The target was a Tyr recombinase domain-containing protein.

Target sequence: MWNGSRNPKKLPVEVTEKEFTNLLDYARQDHKFGMALAWCSGMRISEVINTTPKDFDWENNSIRINQGKGKKDRIVPIPKGFTKTNVEKLLPFKFNNRSLQKVFQRCCEQSGLKELKPSVHFHSLRHGFATHCLRKGINLRSIQQMLGHTELGTTSIYLQLVPEESLNEYMEKF

Starting binder: PDPHGVNPAELTPRARRAYFRMAMAYLVKAFAVEYAINRGDSPEEVMRVFRRLNRPWLRELAEFLAIYDADLRAQ

The predicted pose of the binder on its target:
């Protein structure tokens, strides 16, 4: 059997705005909010699961994400349709990483997205956020900051080449 | 001095198209690497993905920088 990790032709896929909107028709409200934090705010699934109402800054229309040991918090946008009332009702989420991934895959099957993009997975929502921002004219630096990309993602444009040591550092910060 | 921080709206149409291609190539590389890490690929397998996708990104970056530099000199 071919090892997918050794097949360099397997490119990452993103979820477009239309695909995301359609996908939500198959999810209950709490799962919609979880997926929206990935697609509309650029969160990783672990960050989605750990989001609480206290992370929301309604005055500045932003969410603070704790990036872990030795890292600065990052600031991301609040998805449309989020209100203080519905956030306080639904968060912290009662589902976990595995269950949200399963719901996402089921929604992809029900919407026909899985047939169109067989390699789609929850992380594809975060990829879709990035490409959507780029299409809206947001510069790459701002996108990198909202994604929480490491120094590797920041410095690589200046170096022309990225040494193995820099990639190892990048992997440590995931 | 930071090409990633260039405002795309302030670029010429040709430079903006090159910027978009460069930025898309970066995102493809970044997310392919993130996916390989998330599924548990070995460091060597992750590096192989990175090296394969770094070449097309560097090509797009070089093209953008050449156009951007040419536009600056034309002022």
């Amino acid at each position: 059997m071919w090892n997918g990790s050794r097949n360099p032709k397997k490119l990452p896929v993103e979820v477009t705005e239309k695909e995301f909107t359609n996908l939500l028709d198959y999810a209950r409200q709490d799962h919609k909010f979880g997926m929206a934090l990935a697609w509309c705010s650029g969160m990783r699934i672990s960050e989605v699961i750990n989001t609480t109402p206290k992370d929301f800054d309604w005055e500045n229309n932003s969410i603070r994400i704790n990036q872990g040991k030795g890292k600065k918090d990052r600031i991301v946008p609040i998805p449309k349709g989020f209100t203080k009332t519905n956030v306080e009702k639904l968060l912290p989420f009662k589902f976990n990483n595995r269950s949200l991934q399963k719901v996402f895959q089921r929604c992809c099957e029900q919407s026909g997205l899985k047939e169109l993009k067989p390699s789609v997975h929850f992380h594809s929502l975060r990829h879709g956020f990035a490409t959507h921002c780029l299409r809206k004219g947001i510069n790459l630096r701002s996108i990198q900051q909202m994604l929480g990309h490491t120094e590797l993602g920041t410095t690589s444009i200046y170096l022309q080449l990225v040494p193995e040591e820099s990639l190892n550092e990048y992997m440590e910060k995931f | 001095p930071d090409p990633h921080g260039v405002n795309p709206a302030e670029l010429t149409p040709r430079a903006r198209r090159a910027y978009f291609r460069m930025a898309m190539a970066y995102l493809v590389k970044a997310f392919a690497v993130e996916y390989a890490i998330n599924r548990g690929d070995s460091p060597e397998e992750v590096m192989r993905v990175f090296r394969r996708l770094n070449r097309p990104w560097l090509r797009e970056l070089a093209e953008f920088l050449a156009i951007y530099d040419a536009d600056l000199r034309a002022q």

Every structure and change in binding described here was predicted, not measured.

The first step made three edits to the binder, Gly5Pro, Leu27Asn and Glu34Asp, and their predicted effect on binding was strongly negative. The variant could not be placed reliably on the target. Originally, Gly5 made a backbone hydrogen bond to target Asn139, Leu27 rested against target Ala130 and Thr131, and Glu34 bonded with target His123, His149 and Arg126. A stiffer loop, a polar replacement for leucine or a shorter acid could each have been responsible.

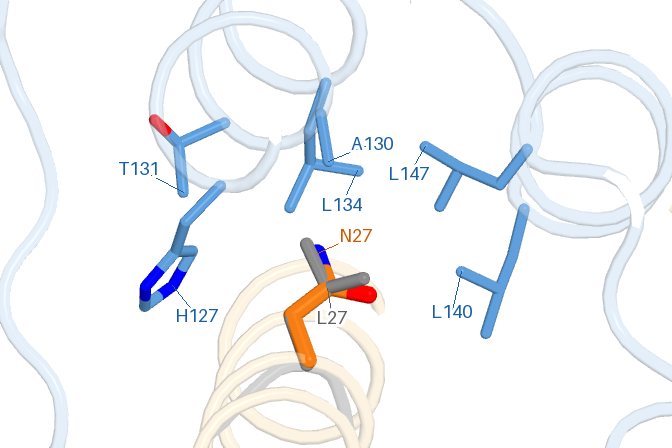
Leu27Asn overlaid on the earlier pose near target Ala130 and Thr131, with the old side chain gray, the new one orange and target residues blue. The close-ups each come from a single predicted structure, whose polar contacts are dashed; the text counts only contacts that most of the models share.

The next step tried Pro8Glu, Phe31Tyr and Val33Thr on the starting design, and there was reason to expect much weaker binding. No dependable complex emerged. Val33 had lacked a steady contact, but Pro8 had touched target Asn139, and Phe31 had nestled among target Pro12, His123, Arg126, His127, Ala130 and Leu147. That pocket may have had no room for a hydroxyl, although Phe31Tyr was never tested alone.

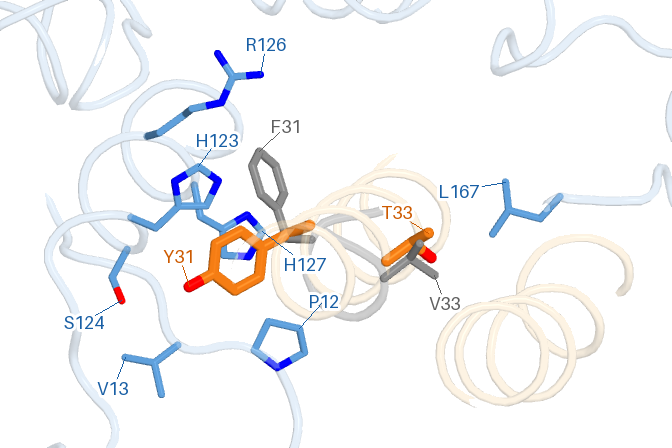
Phe31Tyr and Val33Thr, with target Pro12, His123, Arg126 and His127.

The computed consequence of Phe64Tyr was preserved binding. Neither ring at this site in the binder's second helix engaged the target steadily. The pose shifted and binder His4 lost its contacts with target Gln144, apparently at little cost. The starting design remained the best design so far.

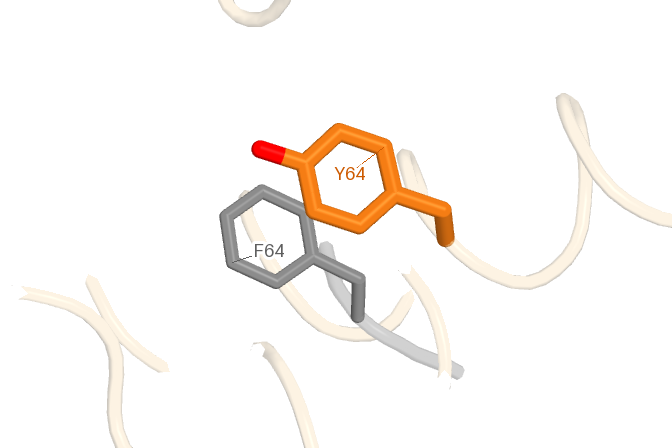
Phe64Tyr, with no target residue near enough to draw.

The Arg39Leu variant, built from the same design, was predicted to be a far weaker binder. Arg39, in the first helix, had sat near the like-charged target Lys10, so removing it might have relieved repulsion. Instead, the binder no longer had a trustworthy pose, a result the contacts did not explain.

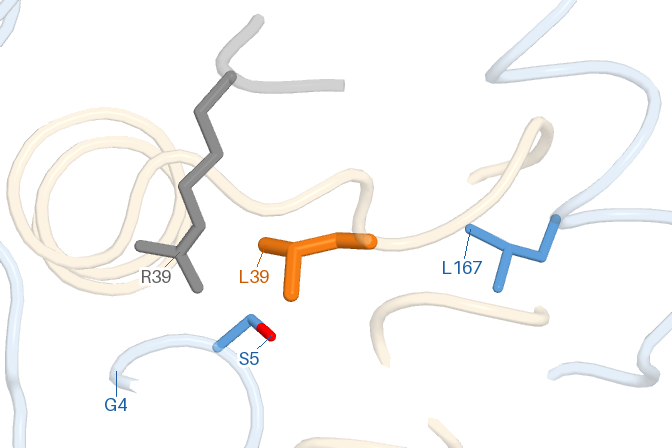
Arg39Leu overlaid on the earlier pose, with target Gly4, Ser5 and Leu167.

Together, Pro3Lys, Ala32Ile and Pro43Arg had a negative effect on modelled binding. Binder positions 3 and 43 made no lasting contact before or after, while Ile32 leaned on target Pro12 as alanine had. However, the binder moved, parting its Asp2 from target Arg141 and its His4 from target Leu140. Losing that salt bridge and backbone pairing may have hurt, but no single edit could be blamed.

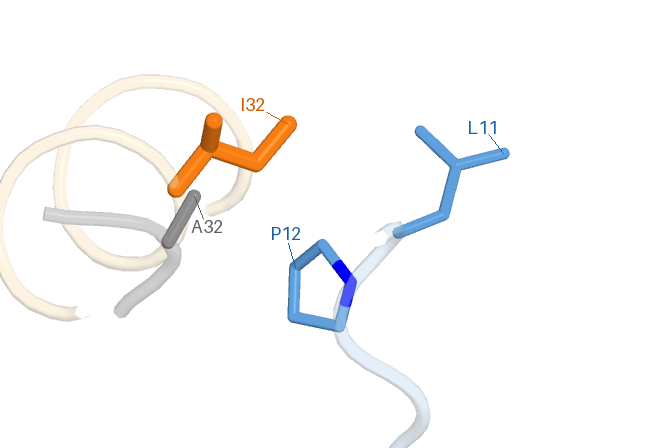
Ala32Ile beside target Leu11 and Pro12.

With Met22Val, there was reason to expect much weaker binding. Met22, in the first helix, had only grazed target Leu140, and valine found no steady partner. The pose shifted, breaking the backbone hydrogen bond from binder Gly5 to target Asn139. So faint a contact hardly explained so large a drop, but valine's branching suits helices poorly and may have disturbed this one.

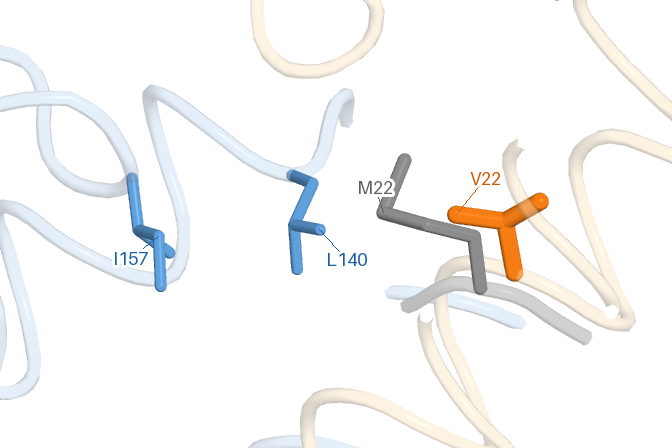
Met22Val with target Leu140 and Ile157.

The next step combined Phe20Tyr, Leu61Asp and Asp69Gly, and the predicted consequence was strengthened binding. Phe20, in the first helix, had lain against target Leu134 and Arg135, whereas tyrosine kept only Leu134. The two second-helix positions had no steady target contact in either form. In the adjusted pose, binder Asn38 gained a hydrogen bond and packing with target His123. The benefit could not be assigned to one edit, and all three were carried forward in the best design so far.

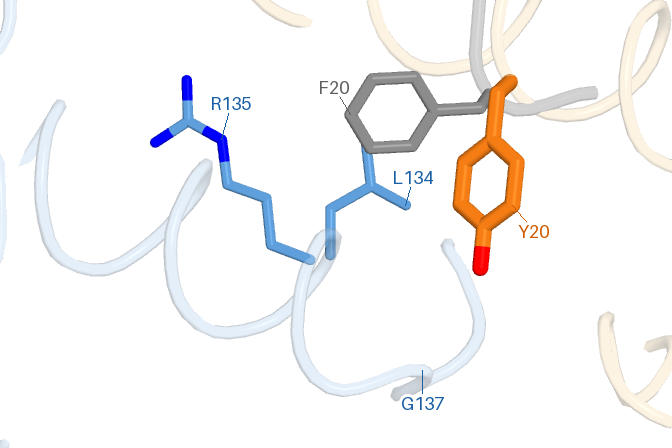
Phe20Tyr beside target Leu134, Arg135 and Gly137.

A variant with Tyr20Val, Asn38Phe and Arg51Met was built from that design and was computed to be the weaker binder. Val20 only brushed target Leu134, where tyrosine had packed. Phe38 gave up the hydrogen bond to target His123 for glancing contacts with target Ile45 and Gln101, and position 51 remained unengaged. Binder Val33 newly met target Tyr158, but this seemingly did not offset the losses.

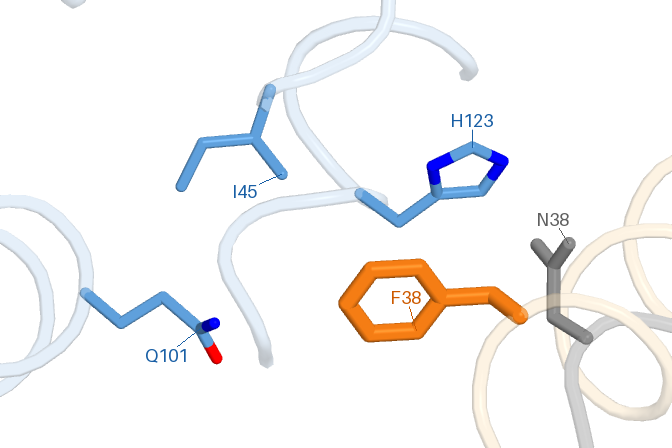
Asn38Phe with target Ile45, Gln101 and His123.

The joint effect of Pro8Asn, Tyr19Val and Glu34Gln on predicted binding was sharply negative. No convincing bound arrangement remained. Pro8 had rested on target Asn139, and Tyr19 had made a hydrogen bond to the backbone of target Leu140, which valine's side chain cannot do. Glutamine could still form hydrogen bonds, but lacked the charge for Glu34's salt bridge with target Arg126. Any of these changes might have contributed.

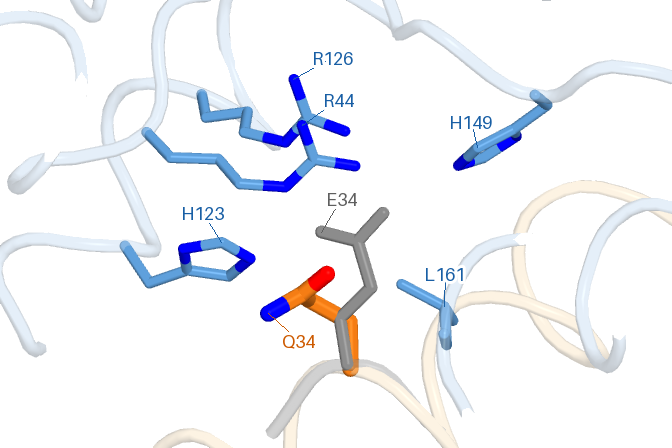
Glu34Gln overlaid on the earlier pose near target His123, Arg126 and His149.

Leu27Met was expected to make binding neither stronger nor weaker. Methionine kept the contact with target Ala130 and traded target Thr131 for Ile143, while binder Tyr35 settled against target Lys10. This largely nonpolar patch seemed to accept another hydrophobic side chain of similar size. With nothing gained, leucine stayed.

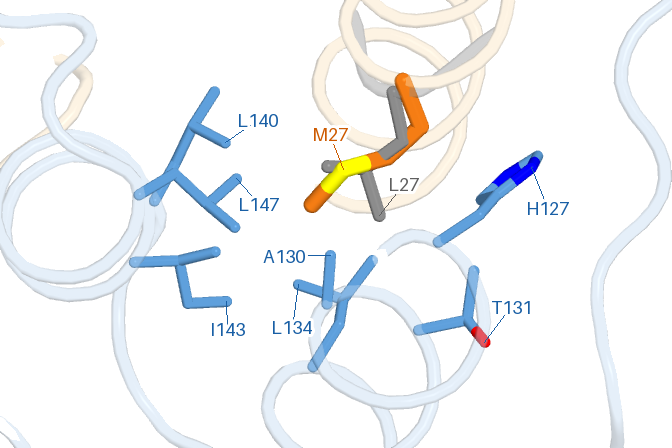
Leu27Met among target Ala130, Thr131 and Ile143.

For Asn38Ser, the modelled consequence was preserved binding. The shorter serine lost hold of target His123, while the shifted pose brought binder Glu34 against target Tyr170 and Phe174, with a hydrogen bond to the tyrosine. Either those contacts compensated or the Asn38 bond was worth little. The edit was not kept.

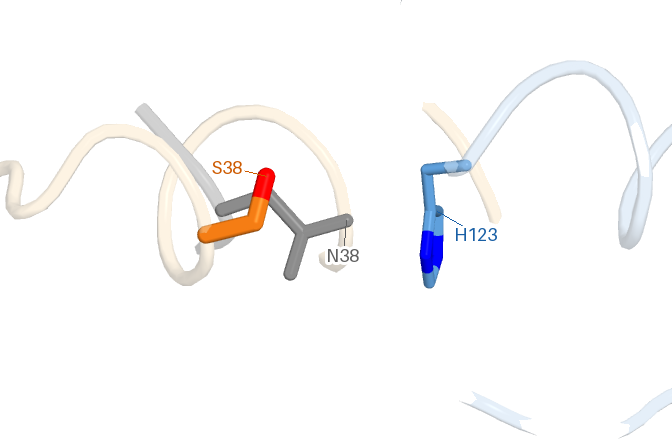
Asn38Ser with target His123.

The Glu34Met variant, made from the best design so far, was by far the weaker binder in the prediction. It had no reliable placement on the target. Methionine could replace neither the salt bridge to target Arg126 nor the hydrogen bonds to target His123 and His149. This single edit suggested that the polar cluster needed glutamate's charge and reach, consistent with the earlier variants containing aspartate or glutamine there.

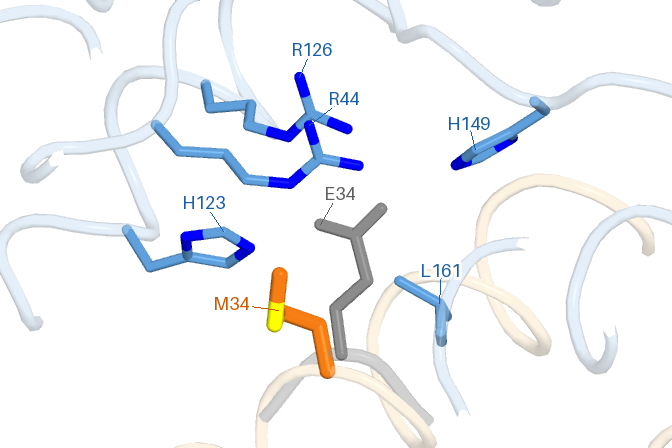
Glu34Met overlaid on the earlier pose near target His123, Arg126 and His149.

The predicted effect of Gly5Asn on binding was neutral. In the binder's opening loop, asparagine retained the backbone hydrogen bond to target Asn139, added another to the same residue and touched target Arg141. Meanwhile, binder Met24 slipped away from target Leu134. An exposed hydrogen bond competes with water, so the gain may have been small or cancelled by the lost packing. Glycine stayed.

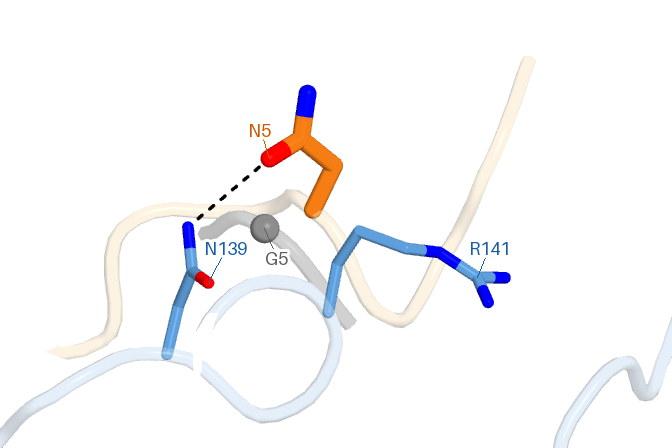
Gly5Asn beside target Asn139 and Arg141.

For Pro43Ala, there was reason to expect stronger binding. Neither residue, early in the second helix, held a steady contact with the target. As the pose adjusted, binder Met22 packed against target Leu140, while binder His4 lost its packing with target Leu140 and Arg141 and its hydrogen bond to Gln144. These trades did not clearly explain the gain, though alanine may have let the helices settle differently. The edit joined the best design so far.

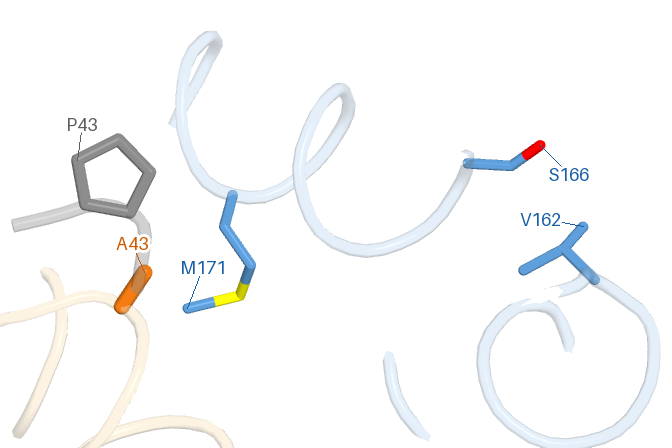
Pro43Ala with target Val162, Ser166 and Met171.

The computed consequence of Tyr26Trp was greatly weakened binding. Both rings, in the first helix, lay against target Leu140, Gln144 and His149, but only tyrosine hydrogen-bonded to His149. Binder His4 recovered its contacts, yet binder Pro8 left target Gly137 and binder Met22 left target Leu140. The missing hydroxyl and the bulkier ring were both plausible causes.

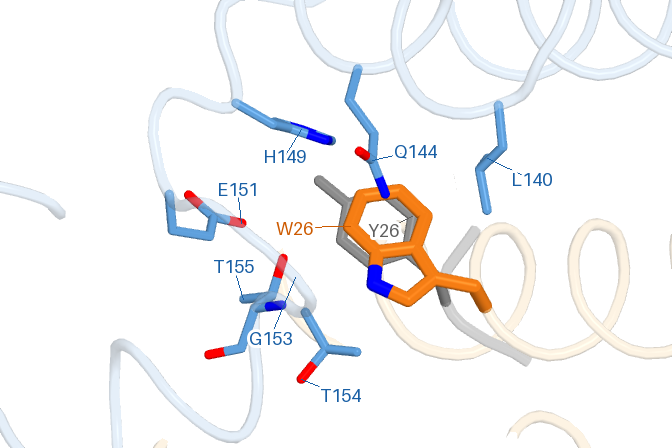
Tyr26Trp among target Leu140, Gln144 and His149.

The Val46Thr variant was built from the best design so far and was predicted to bind more weakly. Neither side chain in the second helix contacted the target consistently. Binder Tyr35 lost target His121, although binder His4 and Asn38 gained packing with target Leu140 and His123, respectively. The contacts offered no clear explanation, but the added polarity may have unsettled the binder's own fold.

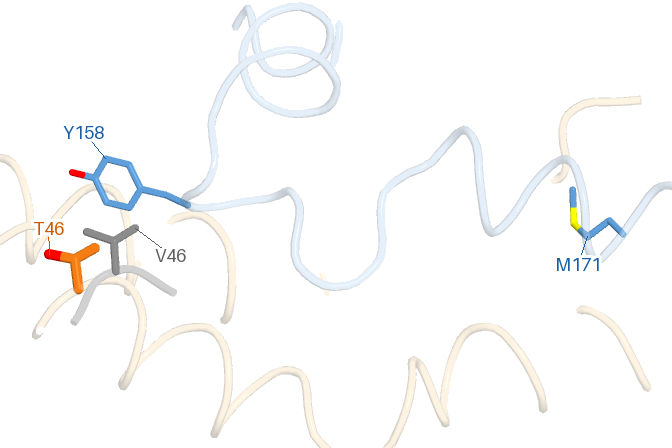
Val46Thr with target Tyr158 and Met171.

The best design overall carried Phe20Tyr, Pro43Ala, Leu61Asp and Asp69Gly. It was predicted to bind far better than the starting design, with a confidently modelled interface.

Final binder: PDPHGVNPAELTPRARRAYYRMAMAYLVKAFAVEYAINRGDSAEEVMRVFRRLNRPWLREDAEFLAIYGADLRAQ

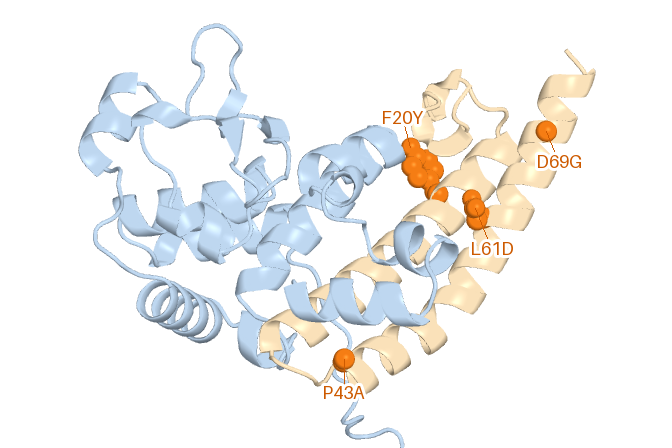
The whole final complex, with the target pale blue, the binder pale orange and side chains that differ from the start as orange spheres.

For this target, the predictions favored an interface carried by the binder's first helix. Single edits gave the clearest support to Glu34, an acid reaching target His123, Arg126 and His149, and to Tyr26, a ring that both packed and hydrogen-bonded to target His149. Alongside them, binder Phe31 filled a pocket, and the nonpolar Met22, Ala23, Met24 and Leu27 covered target Ala130, Thr131, Leu134 and Leu140. Methionine served equally well at position 27, and the better designs had an aromatic ring at position 20. The binder's opening loop added a salt bridge from Asp2 to target Arg141, plus backbone hydrogen bonds along target Asn139 to Arg141.

The predictions argued against removing the acid at binder position 34, enlarging Tyr26 to tryptophan, or introducing valine at 22, leucine at 39 or threonine at 46. Asparagine at 27 and tyrosine at 31 were suspect too, though tested only alongside other edits. Extra contacts did not by themselves improve predicted binding, whereas Ala43 helped without any steady contact of its own, suggesting that how the binder presented its first helix also mattered.